The nanobody in this design covers a patch of helix and loop on a retrotransposon gag domain-containing protein from the rust fungus Austropuccinia psidii. The patch is rich in acidic side chains, with a few basic and hydrophobic ones among them.

The target: MGQALLKEVPKPKEWPDFSGEGEYDHMEFIRGIEIIKDDFELPERLVTARFNTFFSRLAHRWYIKLRQAHGHQSWTWWKKQIINKWENDA

The starting nanobody: QVQLQESGGGTVQPGGSLKLSCSAAPEIASSIKTVGWFRQAPGQEREFVAGISPRLGTTYYADSVKGRFTISRDNAMNAVYLQMNSVKAEDTAVYYCAAVPKYVVYTRASQYDYWGQGTQVTVSS

Predicted structure:
Amino acid sequence: MGQALLKEVPKPKEWPDFSGEGEYDHMEFIRGIEIIKDDFELPERLVTARFNTFFSRLAHRWYIKLRQAHGHQSWTWWKKQIINKWENDA
Amino acid sequence: QVQLQESGGGTVQPGGSLKLSCSAAPEIASSIKTVGWFRQAPGQEREFVAGISPRLGTTYYADSVKGRFTISRDNAMNAVYLQMNSVKAEDTAVYYCAAVPKYVVYTRASQYDYWGQGTQVTVSS
């Protein structure tokens, strides 16, 4: 039975979001995810499971393609993909 | 309508210290998550200074103030502070408290939803 108590998790509106379009900062997005992960002591799987709701527009289509191609991956892996994809947008 | 209120501004000598405070109106206090400090010198855009997350108090600082300024949070008093040490003439500005209902420390003023009226800090001999 070992159902762990649900930890307090921020509401969807309280997470950062990222579209990959217009005025954005992918490093701010990453920092926001890391703040939530650390502050609420969330396991990586809860963070990565919510990615579909964090990405919109261009970033969402990109996310879907990578998810289909590579399956479940760690936050560290996803962080590298985000940085690589938007590295020269500064 | 003032949603956030700063206090503690004033005149301080170079190398001195000053502590700013930010409090939220009761009706928004439970809604805000991340609090940041911005500053604006005459003729300049509002510049990010420091930000703090609500729970464990993860902080982020602009490079120009790292090591000199400290942001902190007192959840019991529902207040956020900016301790300014080793102040320089370039720190002269109106300081604004800002907040957002998200767990992310944004560095652009346009991303913050709630603002105070500002408090003047003047560094002079």

None of these binders has been made or tested, and all structures and binding effects are computed. Residues are numbered sequentially along each chain, not by an antibody scheme. Each round swaps nanobody residues in the baseline, the best design so far.

Tyr60 in CDR2 rests against the target's Arg31. What does removing its hydroxyl with Tyr60Phe do?

Prediction: Affinity is expected to stay about the same. Phe60 has no lasting contact with the target, which suggests the original one contributes little. Tyr60 stays.

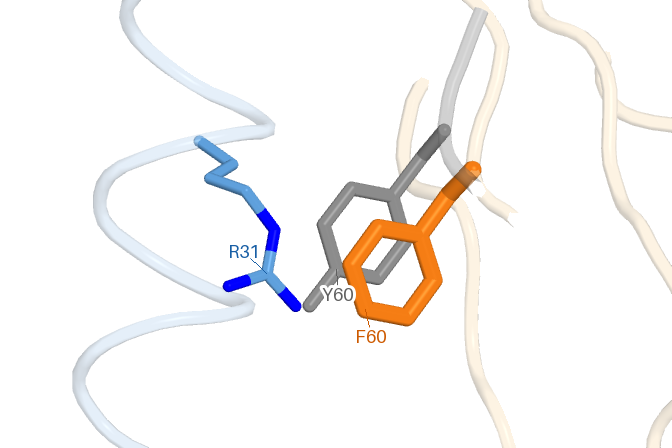
Tyr60Phe beside the target's Arg31, with the old side chain gray, the new one orange and target residues blue. The close-ups each come from a single predicted structure, whose polar contacts are dashed; some don't hold up in repeat predictions, and the text doesn't count them.

Leu56 in CDR2 touches the target's Asp39. Tyr103 in CDR3 lies against the target's Pro10, Glu14, Ile36 and Phe40, and hydrogen-bonds backbone to backbone with Glu14. How does Leu56Arg/Tyr103Lys fare?

Prediction: Predicted binding is reduced, and the pair is dropped. The variant has no reliable modelled pose. Lysine may suit the ring's largely hydrophobic surroundings poorly, but this round cannot separate the swaps.

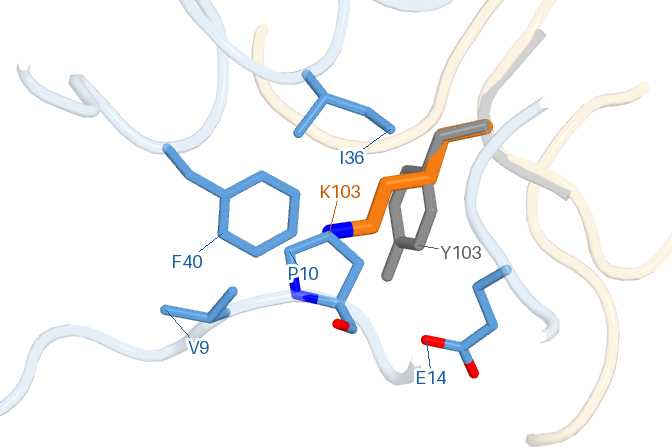
Tyr103Lys laid onto the earlier design's pose, with the target's Pro10, Glu14, Ile36 and Phe40.

What about Leu56Arg alone, next to the target's Asp39?

Prediction: No real change in affinity is expected, so Leu56 remains. Arg56 forms a salt bridge with Asp39, whose benefit may be offset by the cost of shedding water. This points to Tyr103Lys as the likely problem in the previous pair.

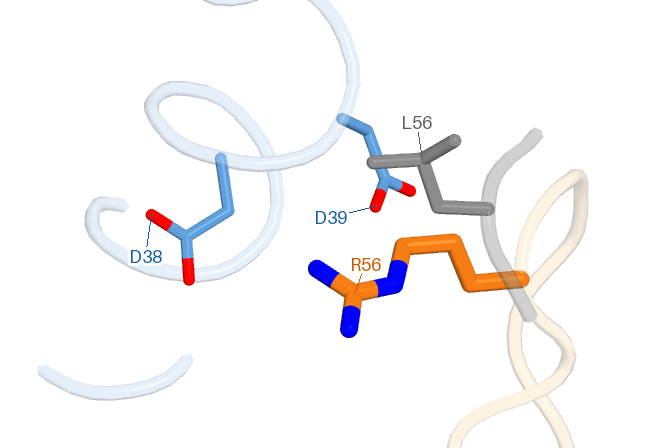
Leu56Arg with the target's Asp38 and Asp39.

Thr58 in CDR2 meets the target's Ile35, while Pro101 in CDR3 only grazes the target's Lys13 and Glu14. What comes of Thr58Tyr/Pro101Arg?

Prediction: The pair is expected to enhance affinity and joins the baseline. Both new residues keep their predecessors' partners. The nanobody's Leu56 now also reaches Ile35 and Phe40, and its Thr107 sits closer against the target's Glu28, though its Arg55 lets go of Asp39. Better hydrophobic packing may be the reason, but neither swap can be credited alone.

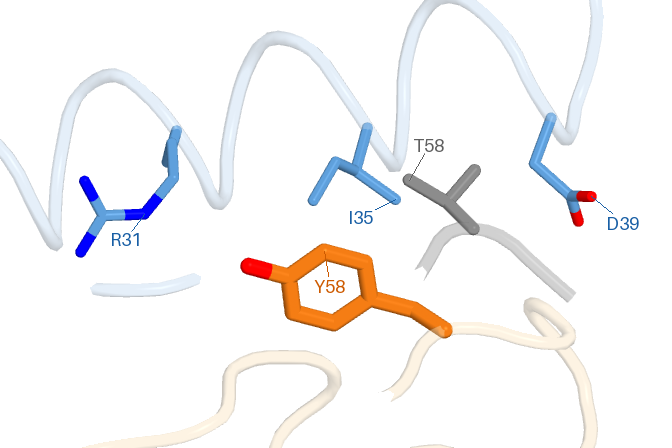
Thr58Tyr with the target's Arg31, Ile35 and Asp39.

Leu56 now touches the target's Ile35, Asp39 and Phe40. What happens when Leu56Ile moves the side chain's branch point?

Prediction: Predicted binding is unchanged. Isoleucine reaches the same partners, so the exact shape seems unimportant, and leucine is retained.

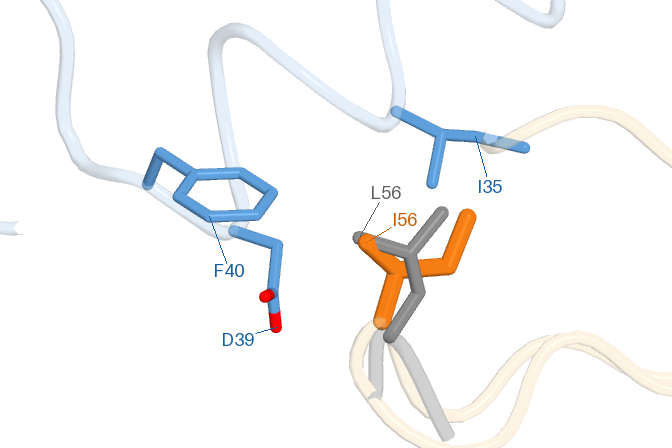
Leu56Ile with the target's Ile35, Asp39 and Phe40.

Val104 in CDR3 sits against the target's Pro16. What follows when Val104Gly removes the side chain?

Prediction: Predicted binding is improved, and Gly104 is carried forward. Glycine only brushes the target's Pro16 and Gly32, but the nanobody's neighboring Val105 gains contact with the target's Glu28 and Arg31, while Leu56 slips off Ile35. Losing bulk probably lets CDR3 settle closer to the helix.

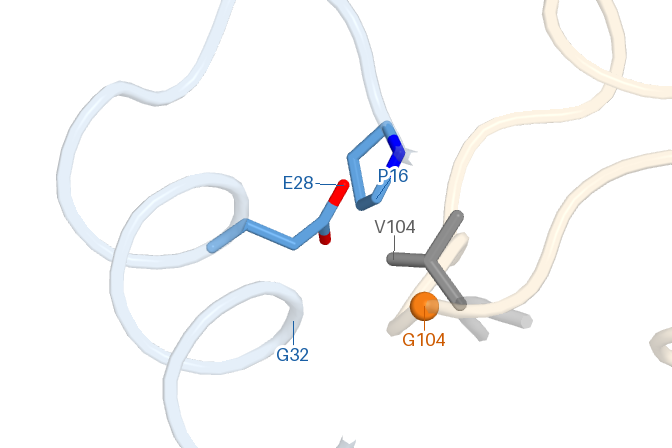
Val104Gly with the target's Pro16, Glu28 and Gly32.

Ser110 in CDR3 hydrogen-bonds to the target's Glu23. How does a positive charge, Ser110Arg, compare?

Prediction: The computed affinity hardly moves, and Ser110 stays. A salt bridge to Glu23 replaces the hydrogen bond, apparently an even trade.

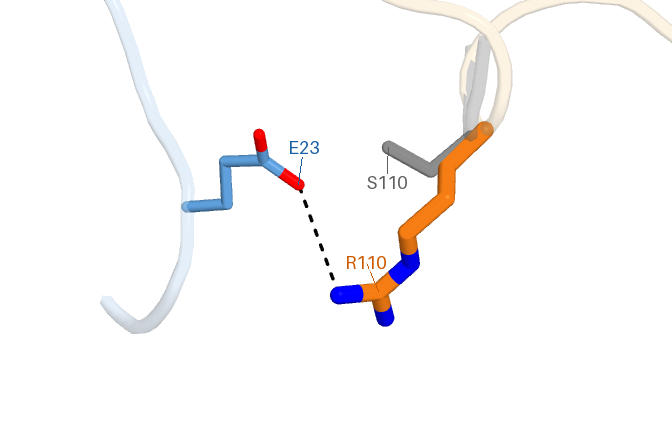
Ser110Arg with the target's Glu23.

Lys102 in CDR3 hydrogen-bonds to the backbone of the target's Lys13 and Trp15, and lies along Glu14 and Trp15. What is the effect of Lys102Tyr?

Prediction: This swap is expected to reduce affinity sharply and is discarded. No dependable pose emerges. Lysine's slim chain can deliver a charged amine to backbone carbonyls, an arrangement that a rigid ring probably cannot copy.

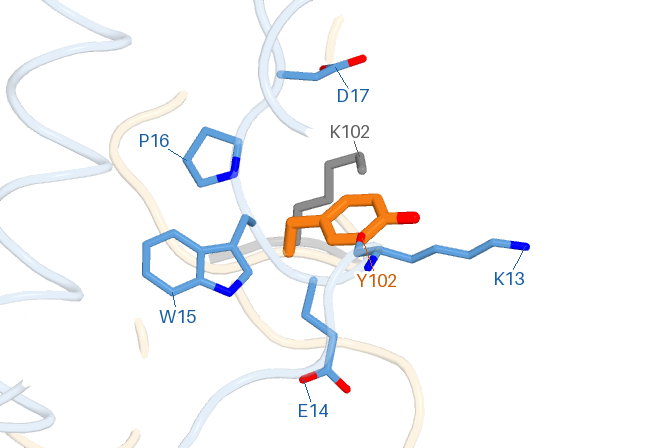
Lys102Tyr laid onto the earlier design's pose, with the target's Lys13 through Asp17.

Gly104 makes only glancing contact with the target's Pro16 and Gly32. Where does Gly104Thr lead?

Prediction: Predicted binding is greatly reduced, so glycine stays. Thr104 presses on Gly32 and Leu56 regains Ile35, but Val105 loses the target's Glu28 and Arg31. Like valine, branched threonine seems to prop the loop away from the helix, and burying its hydroxyl may add to the cost.

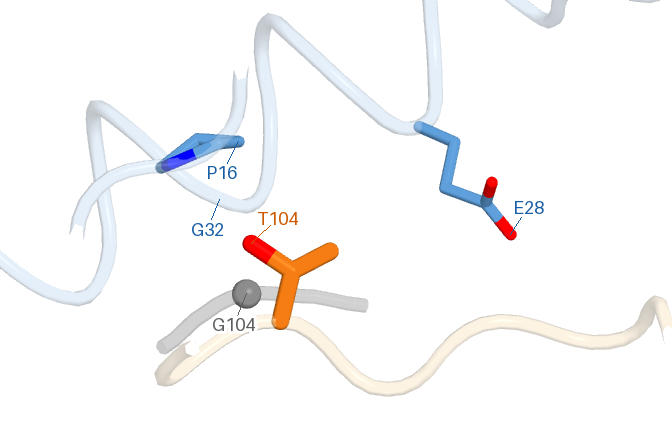
Gly104Thr with the target's Pro16, Glu28 and Gly32.

Leu56 contacts the target's Asp39 and Phe40, and Arg101 skims the target's Lys13 and Glu14. What does Leu56Phe/Arg101His bring?

Prediction: Affinity is expected to be much the same, and the baseline stands. Phe56 touches only Asp39, and His101 just grazes Glu14. Unless the effects cancel, both positions appear tolerant.

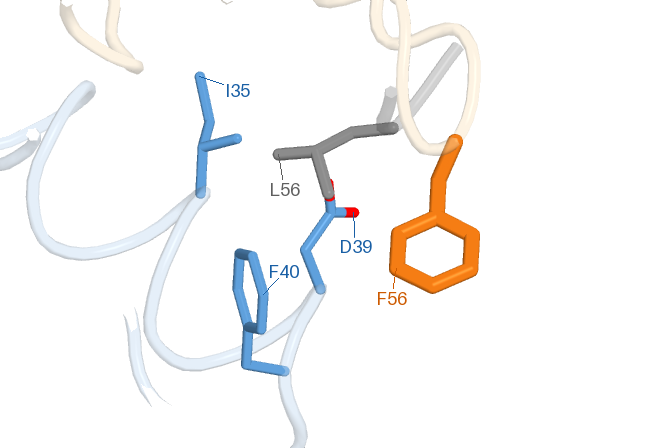
Leu56Phe with the target's Ile35, Asp39 and Phe40.

And Leu56Tyr, in place of the leucine against the target's Asp39 and Phe40?

Prediction: Predicted binding is again unchanged, leaving Leu56 in place. Tyr56 keeps only Asp39, while the nanobody's Tyr58 picks up the target's Arg31. A ring seems to offer no net advantage here.

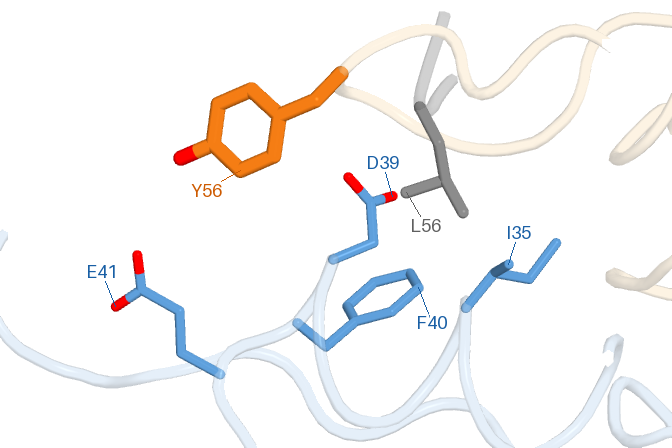
Leu56Tyr with the target's Ile35, Asp39, Phe40 and Glu41.

Tyr103 nestles among the target's Pro10, Glu14, Ile36 and Phe40. How does Tyr103Phe behave?

Prediction: The modelled affinity holds steady, and tyrosine is kept. Phenylalanine preserves all those contacts and the backbone hydrogen bond to Glu14, suggesting that the ring matters and the hydroxyl is dispensable.

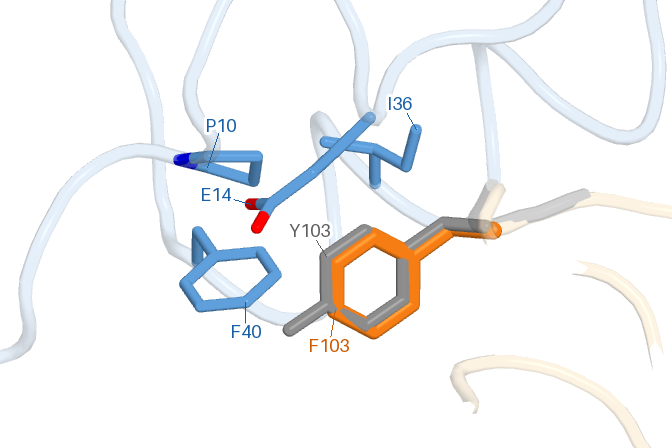
Tyr103Phe with the target's Pro10, Glu14, Ile36 and Phe40.

Gln111 in CDR3 hydrogen-bonds to the target's Glu28. What happens with the nonpolar Gln111Leu?

Prediction: The swap is expected to enhance affinity and enters the baseline. Leu111 lies against the target's Tyr24, which also gains contact with the nanobody's Tyr106 and a hydrogen bond to the backbone of Val105. The nanobody's Arg108 gives up its own Tyr24 contact and a salt bridge with Glu28. Enclosing the target's ring in hydrophobic groups plausibly outweighs the lost polar bonds.

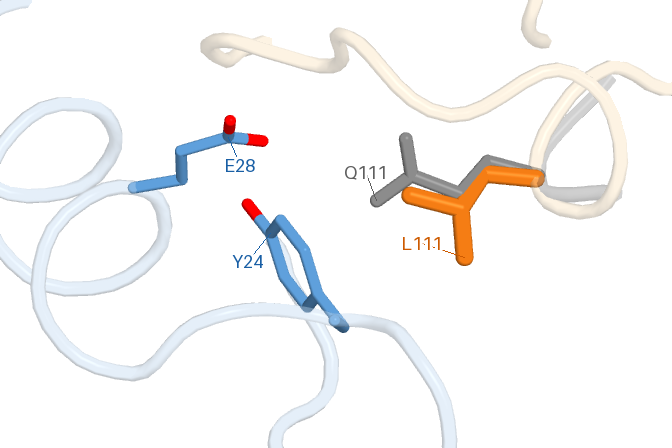
Gln111Leu with the target's Tyr24 and Glu28.

Arg55 in CDR2 currently touches the target's Phe40 and forms a salt bridge with Asp39, while Gly104 sits lightly by Pro16 and Gly32. What is the result of Arg55Val/Gly104Ile?

Prediction: Predicted binding falls steeply, and neither swap is kept. Val55 has no stable partner. Ile104 meets the target's Pro16 and Glu28, but Val105 loses Tyr24 and Arg31, and Tyr106 also leaves Tyr24. This fits crowding at position 104, although losing the arginine may contribute too.

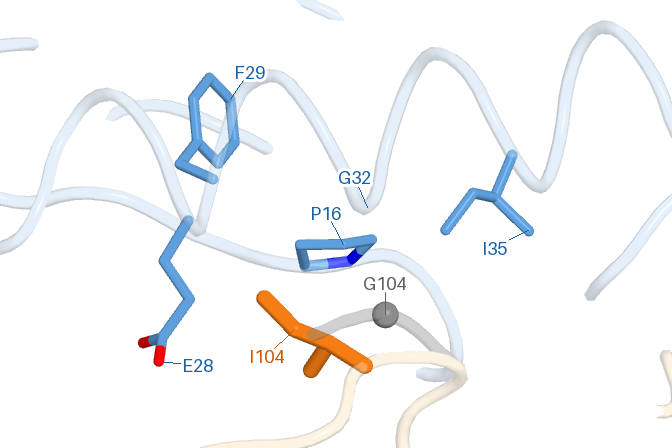
Gly104Ile with the target's Pro16, Glu28, Phe29, Gly32 and Ile35.

Thr107 in CDR3 rests on the target's Glu28 and hydrogen-bonds to it through both backbone and side chain. What does trimming a methyl group with Thr107Ser do?

Prediction: Little difference in affinity is expected, so the baseline keeps threonine. Serine gives up the packing but retains the hydrogen bonds, which appear to be the important part.

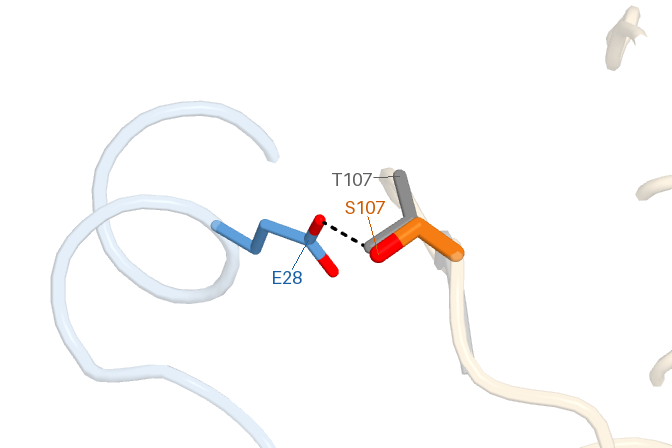
Thr107Ser with the target's Glu28.

How about Thr107Tyr, which replaces that same partner of the target's Glu28 with an aromatic ring?

Prediction: A large drop in affinity is predicted, and the swap is set aside. Tyr107 touches Glu28 without hydrogen-bonding to it, and Val105 loses its bond to the target's Tyr24. The ring probably displaces the loop and puts its hydroxyl out of reach.

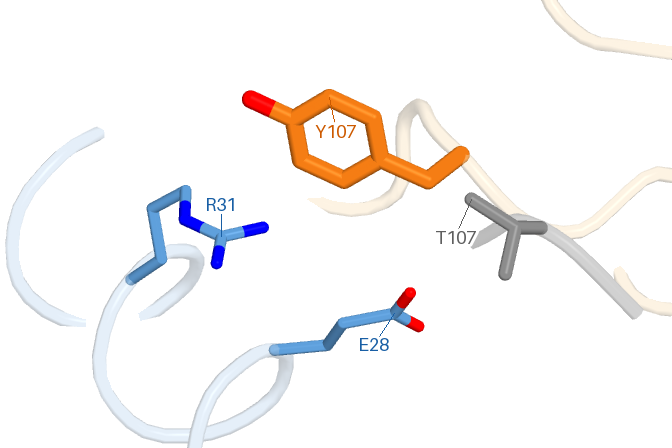
Thr107Tyr with the target's Glu28 and Arg31.

And what if Thr107Arg trades the hydroxyl facing the target's Glu28 for a positive charge?

Prediction: Predicted binding is reduced, so Thr107 remains. Arg107 lies against Glu28 and forms a salt bridge, but the original hydrogen bonds disappear. Opposite charge seems a poor substitute for a short, well-placed hydroxyl.

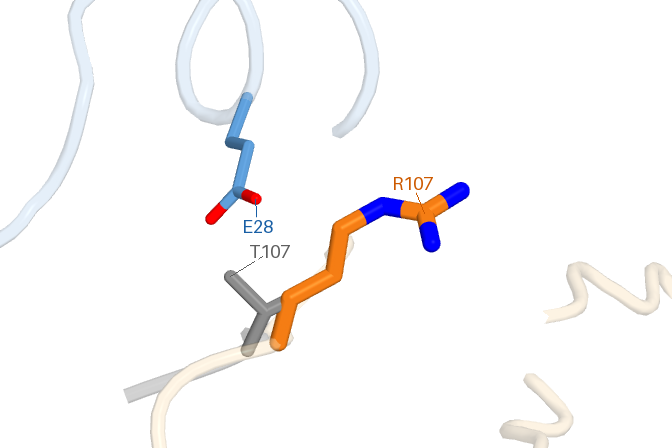
Thr107Arg with the target's Glu28.

Tyr58 leans on the target's Ile35, and Leu111 on the target's Tyr24. How does Tyr58Phe/Leu111Phe turn out?

Prediction: Together they are expected to reduce affinity, and both are dropped. Phe58 still meets Ile35, and Phe111 touches the target's Glu23 as well as Tyr24. These contacts do not explain the decline or show which swap causes it.

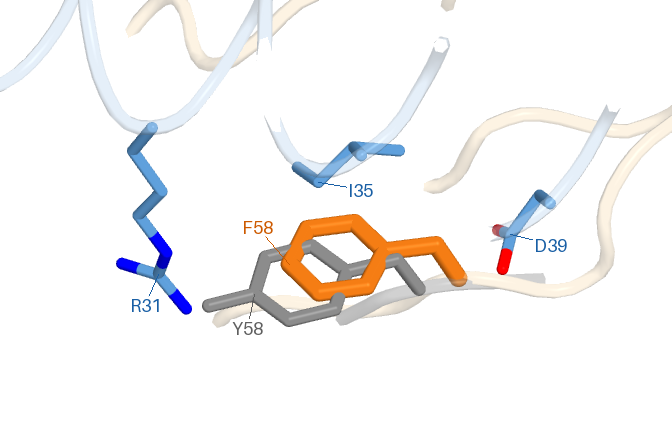
Tyr58Phe with the target's Arg31, Ile35 and Asp39.

Ser53 in CDR2 has no persistent contact with the target, while Thr107 still hydrogen-bonds to the target's Glu28. What does Ser53Leu/Thr107Ser give?

Prediction: Predicted binding is improved, and both swaps are adopted. Ser107 keeps the hydrogen bonds, and Leu53 just reaches the target's Ile35. Because Thr107Ser alone was neutral on this baseline, the gain probably comes from Leu53 or the combination, though so light a contact hardly explains it.

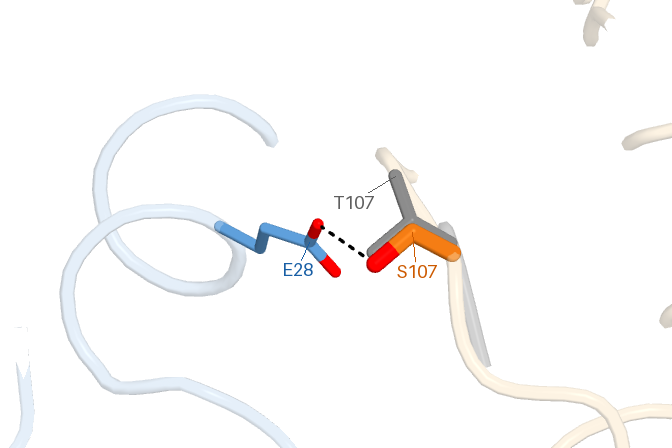
Thr107Ser with the target's Glu28.

The best design overall carries Ser53Leu/Thr58Tyr/Pro101Arg/Val104Gly/Thr107Ser/Gln111Leu. It is expected to bind far better than the starting nanobody, and its interface is modelled with confidence.

Its sequence: QVQLQESGGGTVQPGGSLKLSCSAAPEIASSIKTVGWFRQAPGQEREFVAGILPRLGYTYYADSVKGRFTISRDNAMNAVYLQMNSVKAEDTAVYYCAAVRKYGVYSRASLYDYWGQGTQVTVSS

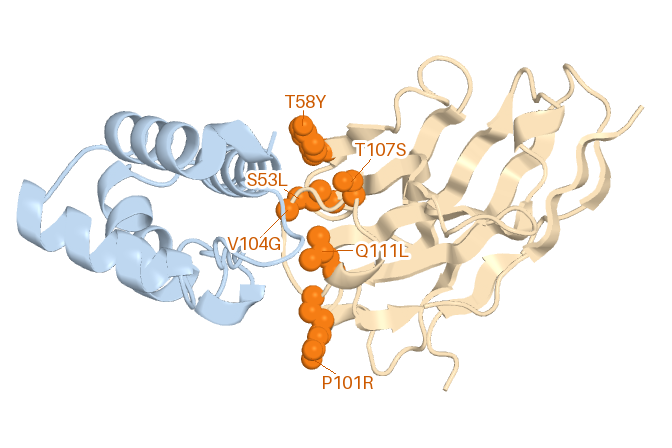
The final complex, with the target pale blue, the nanobody pale orange and side chains that differ from the start as orange spheres.

Against this target, the predictions favor a close-fitting CDR3. That means lysine at 102 to bond with the backbone of the target's Lys13 and Trp15, an aromatic ring at 103 against Pro10, Ile36 and Phe40, and glycine at 104. Position 107 does best with serine or threonine facing the target's Glu28, and leucine at 111 joins the nanobody's Val105 and Tyr106 around the target's Tyr24.

Outside CDR3, the favored design keeps Lys33 paired with the target's Glu14 and Arg55 with the target's Glu8. Its Tyr58 lies on the target's Ile35 and hydrogen-bonds to Arg31, with Leu53 nearby, though neither swap was tried alone. Positions 56, 60 and 110 tolerate the alternatives tried.

The predictions argue against a ring at 102, lysine at 103, branched side chains at 104 and large ones at 107. Nor do they reward positive charge simply because the surface is acidic: the salt bridges introduced at 56, 107 and 110 bring no predicted gain.